Side-chain changes in a minibinder against a bacterial universal stress protein

The site on this bacterial universal stress protein poses a mixed chemical problem. A binder must satisfy the backbone hydrogen bonds of a β-strand, cover the nonpolar side chains on and around it, and accommodate the acidic and basic groups nearby. All structures and effects on binding described here come from computation, not from measurement.

Target sequence: MRVQYILVPVDFSPDAEQALDDAIALGQVFQARLSLLHVVSLPGFTEVNLSAYSQKLENSARQQMETYQQRVTHAGLPSETQVIHGDPYRSIVQAATDQPVDLIIMGTHGRTGIPHLLIGSVAERVVRLAPCPVLVTRCPKDQAPLQVGGVPS

Starting binder, 92 residues: SSERARSLARALLEVMREVLESDSSPAIEYDPDFGIVLVVMDDEKDRRKALKAAAKIIKEKGIEGGGFLILLMNRKQAKEIYEQLKEILEAQ

In silico complex, binder last:
Amino acid sequence: MRVQYILVPVDFSPDAEQALDDAIALGQVFQARLSLLHVVSLPGFTEVNLSAYSQKLENSARQQMETYQQRVTHAGLPSETQVIHGDPYRSIVQAATDQPVDLIIMGTHGRTGIPHLLIGSVAERVVRLAPCPVLVTRCPKDQAPLQVGGVPS
Amino acid sequence: SSERARSLARALLEVMREVLESDSSPAIEYDPDFGIVLVVMDDEKDRRKALKAAAKIIKEKGIEGGGFLILLMNRKQAKEIYEQLKEILEAQ
Repeated sequence: MRVQYILVPVDFSPDAEQALDDAIALGQVFQARLSLLHVVSLPGFTEVNLSAYSQKLENSARQQMETYQQRVTHAGLPSETQVIHGDPYRSIVQAATDQPVDLIIMGTHGRTGIPHLLIGSVAERVVRLAPCPVLVTRCPKDQAPLQVGGVPS
Repeated sequence: SSERARSLARALLEVMREVLESDSSPAIEYDPDFGIVLVVMDDEKDRRKALKAAAKIIKEKGIEGGGFLILLMNRKQAKEIYEQLKEILEAQ
């Protein structure tokens, strides 16, 4: 196996931004193509027709994916984008199974991740079930520790 | 193209070299300068152990407050990626 095709699941969170930066860096090293994947996961509302809402979510995701793809193109790498509906971890694992994916690079947490967990539930399940190596990354959390505003000492 | 990409590639090459010298399962190496935790496991039944070991290192080394990368693979995959990185970096 040689790293030539990198799957990058994104949900536009800070950790997804870091995952894209790392994927671009490693893509440049390996001269790999990037596949950017966003999974639209609808709420479990059963009594309300959400088709118009679902369309707005998909349209917004496609616009953000275009911005991400432009960053990949600017870095000199070939890429493709997909926006699909489904369960996030199942969709990610399926994409890595159906395509010649050599490496998954993803954030440890998404938009709704629980901050006190080191590894989010989607990432944990992808790591356990993926058919290829997985890189899980987290954005640095800069806590400006020396900002001593107005405290007498 | 960036200095970060080259530095990351060298850091990955070094942690992969170190992990491949170990017979442990999971075999684990880390780079504190880049926050890299590489976990190599020979058996998929070890995936839960691998995640727990990575989390422990991140907490013990004080990395959890900063950025980090956890990279998980089996030993065959580690060897193949190591050889690819070595080939790339030697061509420079």

In the starting model, binder strand 3 pairs with target residues V134 to R138. Binder helix 1 lies against target D22, A25, L26 and V29, helix 2 against target L118, E124, V127 and R128, and helix 3 against the target's N-terminus and F30. Each round modifies the reference, the best design so far, and is compared with it. Residues belong to the binder unless assigned to the target.

1. Q84E, in helix 3, ranks lower than the starting design. The glutamate still touches target R2 and F30 and hydrogen-bonds to the backbone of target V3, but loses the glutamine's packing against that valine. I81 also loses target V3 and F30, and the backbone bond from E64 to target R138 disappears. A charge may be poorly suited to this partly nonpolar spot, especially as no salt bridge forms with target R2. Q84 stays.

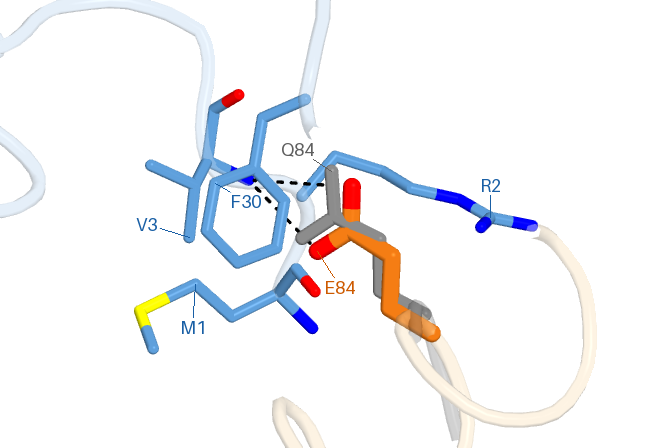
Q84E beside target M1, R2, V3 and F30, with the old side chain in gray, the new one in orange and target residues in blue. Dashes in these pictures mark polar contacts in a single prediction; the description keeps to bonds found in a majority of the models.

2. With A9L in helix 1 and L72I in strand 3, predicted binding is greatly reduced. Both positions keep their partners: residue 9 meets target V29, while residue 72 touches target V127 and pairs with the backbone of target V134. Elsewhere, E64 loses its bond to target R138 and I81 loses target F30. Added bulk or altered branching could disturb the fit, but the two effects cannot be separated. Neither change is kept.

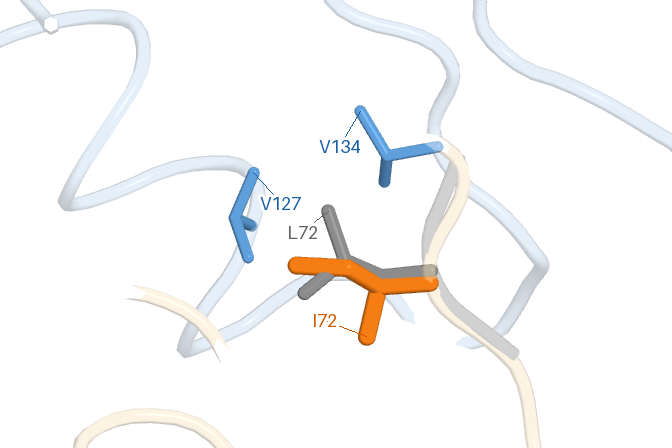
L72I with target V127 and V134.

3. A9I alone ranks below the reference. Isoleucine touches target V29 as alanine does, so its extra carbons find no new partner. F68 gains target T108, while the E64 bond to target R138 is again lost. Isoleucine's β-branch is less comfortable in a helix than alanine's methyl group, which may contribute. Alanine is retained.

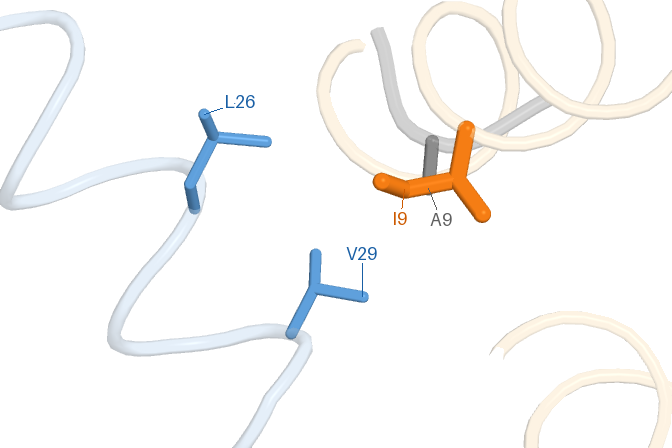
A9I near target L26 and V29.

4. The pair E64D and E87M leaves predicted binding essentially unchanged. Loop residue 64 bonds to target R138 through its backbone, which a shorter side chain can still do. In helix 3, methionine gives up the salt bridge from E87 to target R2 and makes no lasting contact in its place. That ion pair therefore seems dispensable, unless the two changes offset each other. The reference stands.

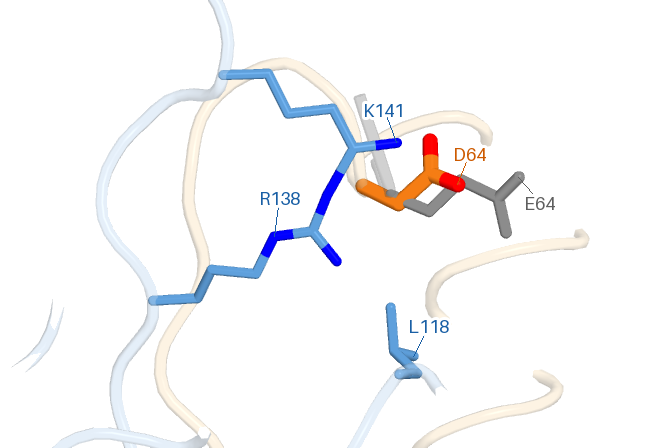
E64D with target L118, R138 and K141.

5. Predicted binding is improved by L69M, in strand 3. Leucine touches target L135; methionine keeps this contact and also reaches target D22, while neighboring F68 gains target T108. The longer, unbranched side chain plausibly fits better between the target's strand and helix without giving up nonpolar character. This design becomes the reference.

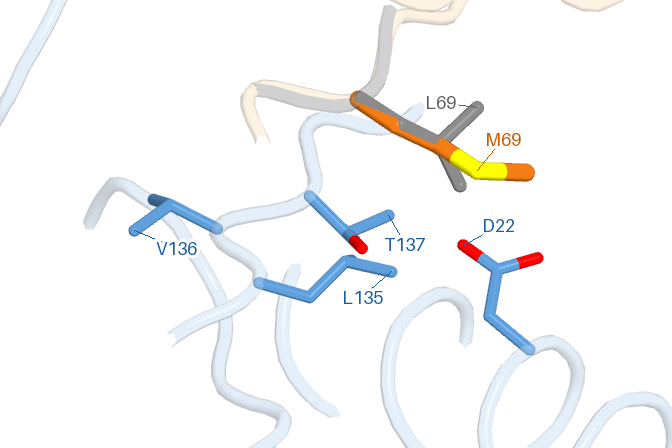
L69M among target D22, L135, V136 and T137.

6. S2T and R4F together rank far lower. Residue 2, in the N-terminal loop, has no persistent target contact as either serine or threonine. In helix 1, the salt bridge from R4 to target D22 is lost, and the binder is modelled in another orientation, with F4 against target E124 and R128. The arginine may help to position the helix, although its replacement is not tested alone. Both changes are dropped.

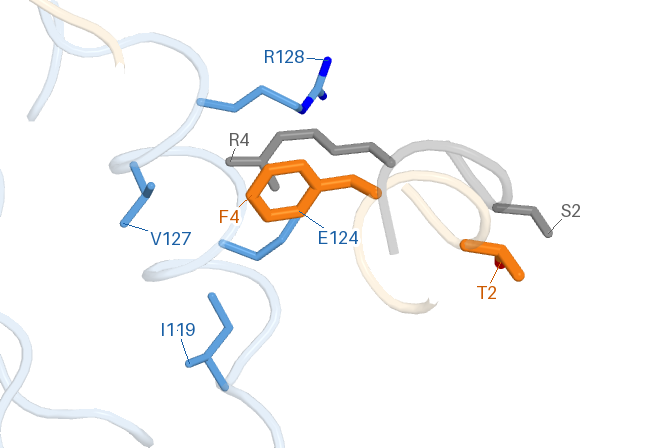
R4F and S2T, with the old binder superimposed on the new pose, and target I119, E124, V127 and R128.

7. A9S reduces predicted binding. Serine still touches target V29, and the contacts offer no explanation for the decline. A hydroxyl beside a nonpolar valine, or serine's weaker preference for helices, could be responsible. A9 remains.

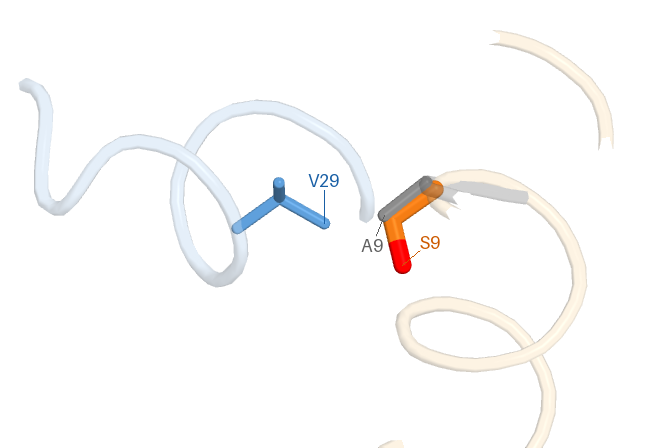
A9S next to target V29.

8. The design carrying L8V and I58F ranks lower. In helix 1, L8 rests against target L26, which the shorter valine only grazes. In helix 2, phenylalanine preserves the contact of I58 with target L118, and G66 gains a backbone bond to target R138. Poorer coverage of target L26 is a reasonable explanation, though the aromatic ring may also carry a cost. Neither change is adopted.

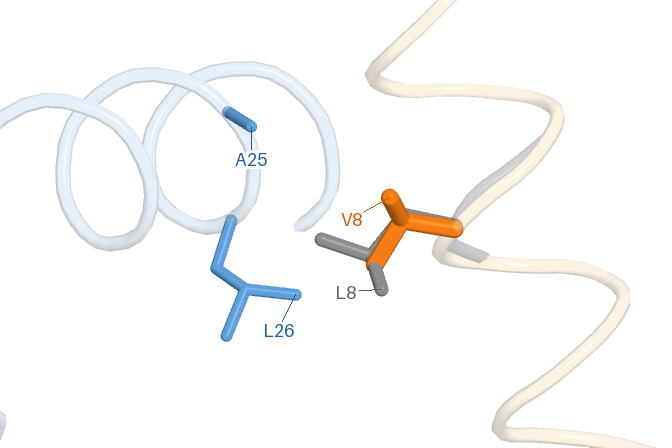
L8V with target A25 and L26.

9. Q77D and E80D, both in helix 3, rank about level with the reference. D77 still touches target M1 and P133, and D80 retains both the packing against target M1 and the hydrogen bond to its backbone. M69 loses its contact with target D22. The shorter acidic side chains apparently reach far enough here, but bring no advantage, and are not carried forward.

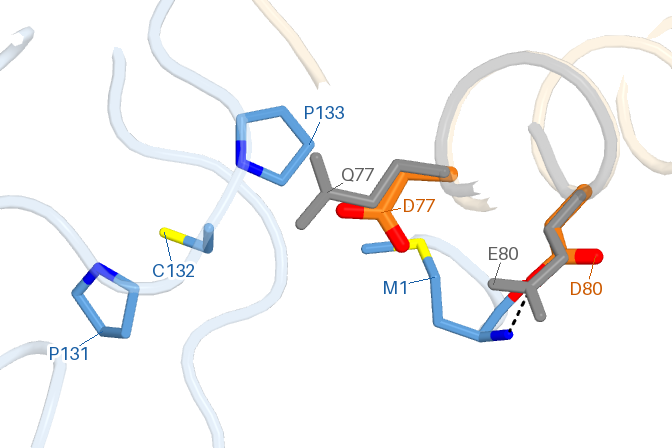
Q77D and E80D near target M1, P131, C132 and P133.

10. With R48K in helix 2 and L85F in helix 3, predicted binding is reduced. In the reference, R48 forms a salt bridge with target E124 and lies against the like-charged target R128; lysine holds neither contact. F85 adds target V29 to the leucine's contact with target F30, and L12 settles against target L26. However, I81 loses target F30 and M69 loses target D22. The ring may crowd its neighbors, but either change could be responsible, and both are discarded.

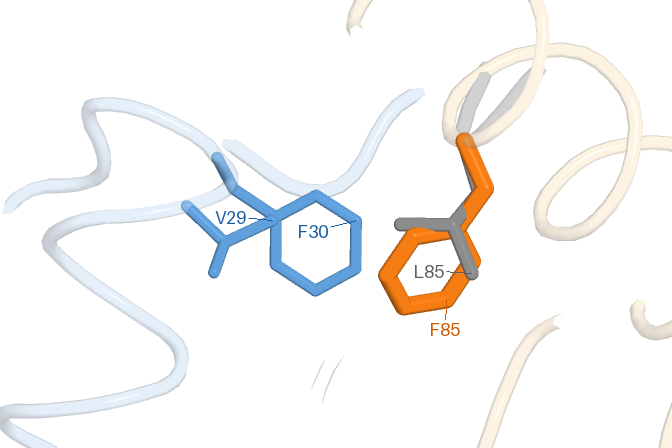
L85F beside target V29 and F30.

11. S1M combined with R48G ranks higher. At the binder's N-terminus, a serine that only brushes target Q28 gives way to a methionine lying against target V29. Glycine at position 48 forfeits the salt bridge to target E124, but also removes a positive charge from beside target R128. Elsewhere, S2 gains a hydrogen bond to target Q28, R47 gains one to the backbone of target C132, and F68 reaches target I119. Added nonpolar contact and relief of repulsion are both plausible causes, and neither is isolated. Both changes enter the reference.

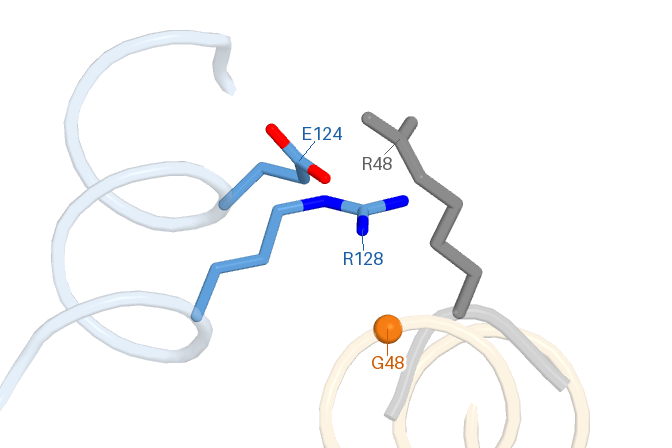
R48G with target E124 and R128.

12. Predicted binding is sharply reduced by L8R and I70D. R8 trades the leucine's packing against target L26 for a salt bridge with target D22, and R4 loses its own bridge to that aspartate. In strand 3, D70 keeps the backbone pairing with target V136, but exchanges the isoleucine's packing against it for contact and a salt bridge with target R138. G65 and G67 gain backbone bonds to target R138, while S2 loses target Q28 and F68 loses target I119. The new polar interactions probably fail to repay the lost nonpolar packing and the cost of stripping water from charges. The pair is rejected.

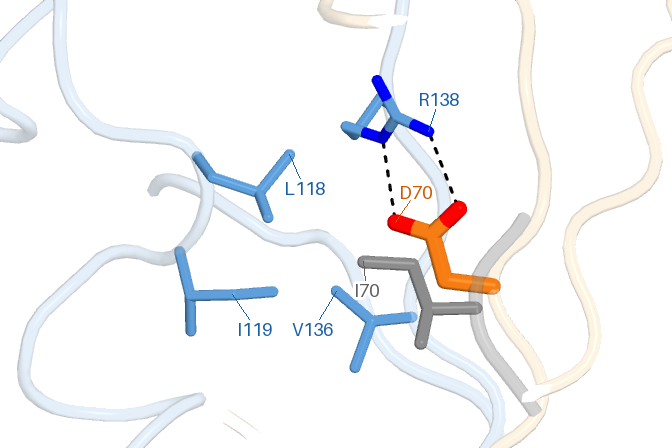
I70D among target L118, I119, V136 and R138.

13. L12T and L85G give a design that ranks much lower. L12, in helix 1, only skims target L26 in the reference, whereas L85 sits against target F30. Neither replacement holds a target contact, and the binder adopts another placement. Removing these leucines may weaken the binder's own core as well as the interface, and glycine tends to destabilize helices. Both leucines stay.

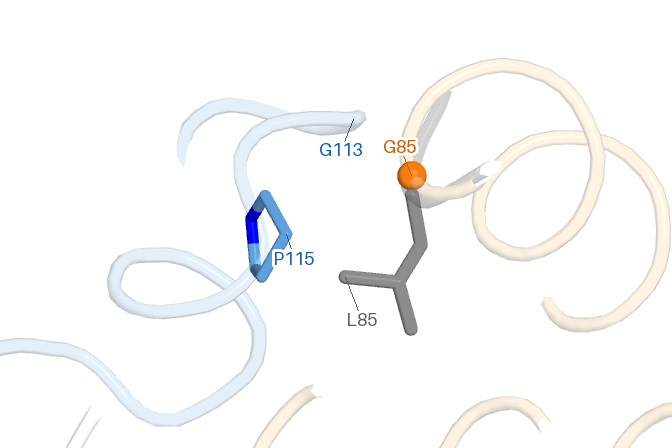
L85G, with the old binder superimposed on the new pose, and target G113 and P115.

14. A9M makes no appreciable difference to predicted binding. Methionine touches target V29, like every residue tried here. Size alone thus does not explain the earlier losses at this position. A flexible, nonpolar, helix-compatible side chain may be tolerated where branched or polar ones are not, although the reference has changed since those rounds. Alanine is kept.

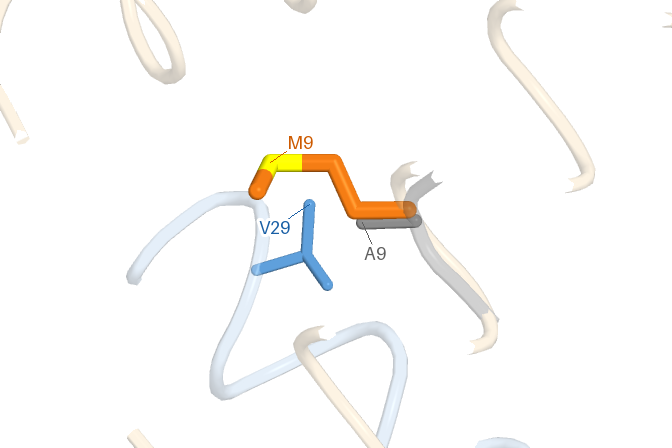
A9M next to target V29.

15. After L71I, in strand 3, the ranking is much the same. Isoleucine preserves the leucine's contact with target L135, while F68 loses target I119. β-branched residues generally suit strands, which may explain the tolerance. The reference keeps L71.

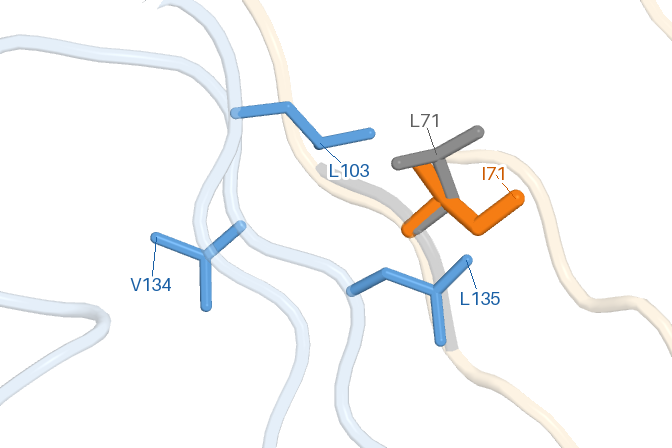
L71I with target L103, V134 and L135.

16. G67Y, in the loop before strand 3, leaves predicted binding about where it was. Glycine makes only glancing contact with target R138, C139 and P140. Tyrosine lies against target Q18, D22 and P140 and hydrogen-bonds to that aspartate, while F68 loses target I119. The added contacts bring no net gain, perhaps because the loop gives up the flexibility of glycine. The change is not kept.

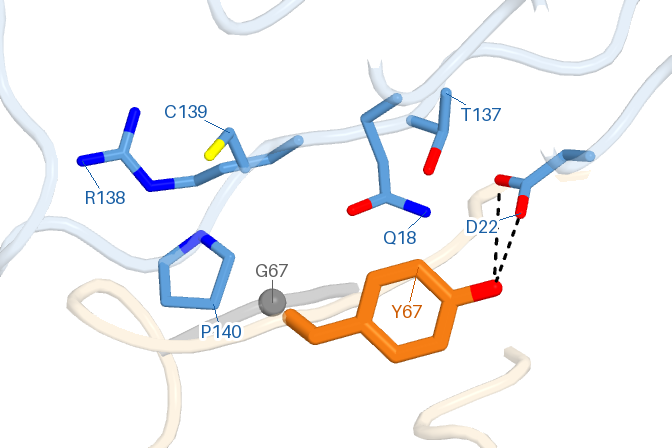
G67Y with target Q18, D22, T137, R138, C139 and P140.

The best design overall is the reference from round 11, carrying S1M, R48G and L69M. It ranks far higher than the starting design, and its interface is predicted with confidence.

Final binder: MSERARSLARALLEVMREVLESDSSPAIEYDPDFGIVLVVMDDEKDRGKALKAAAKIIKEKGIEGGGFMILLMNRKQAKEIYEQLKEILEAQ

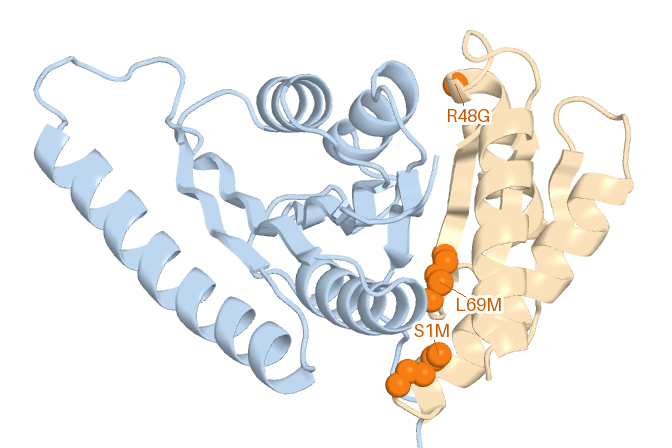
The whole final complex, with the target in pale blue, the binder in pale orange and side chains that differ from the start as orange spheres.

For this target, the predictions favor a binder strand whose backbone pairs with target V134, V136 and R138 and whose side chains are nonpolar. F68 covers target T108, L118 and I119, I70 meets target V136, and L72 meets target V127. Against target L135, position 71 accepts leucine or isoleucine, and position 69 does better with methionine than with leucine.

Around the strand, the models favor nonpolar coverage of the target's helices: L8 against target L26, alanine or methionine at position 9 against target V29, I81 and L85 against target F30, and L51 and I58 over target V127 and L118. The preferred design places R4 by target D22, R47 by the backbone of target V127 and C132, and neutral Q84 by target V3. Methionine at position 1 and glycine at 48 are supported only as a pair. The predictions argue against trading nonpolar packing for salt bridges, shrinking the leucines that face target L26 and F30, and putting branched or polar side chains at position 9. Additional contacts do not by themselves ensure better predicted binding.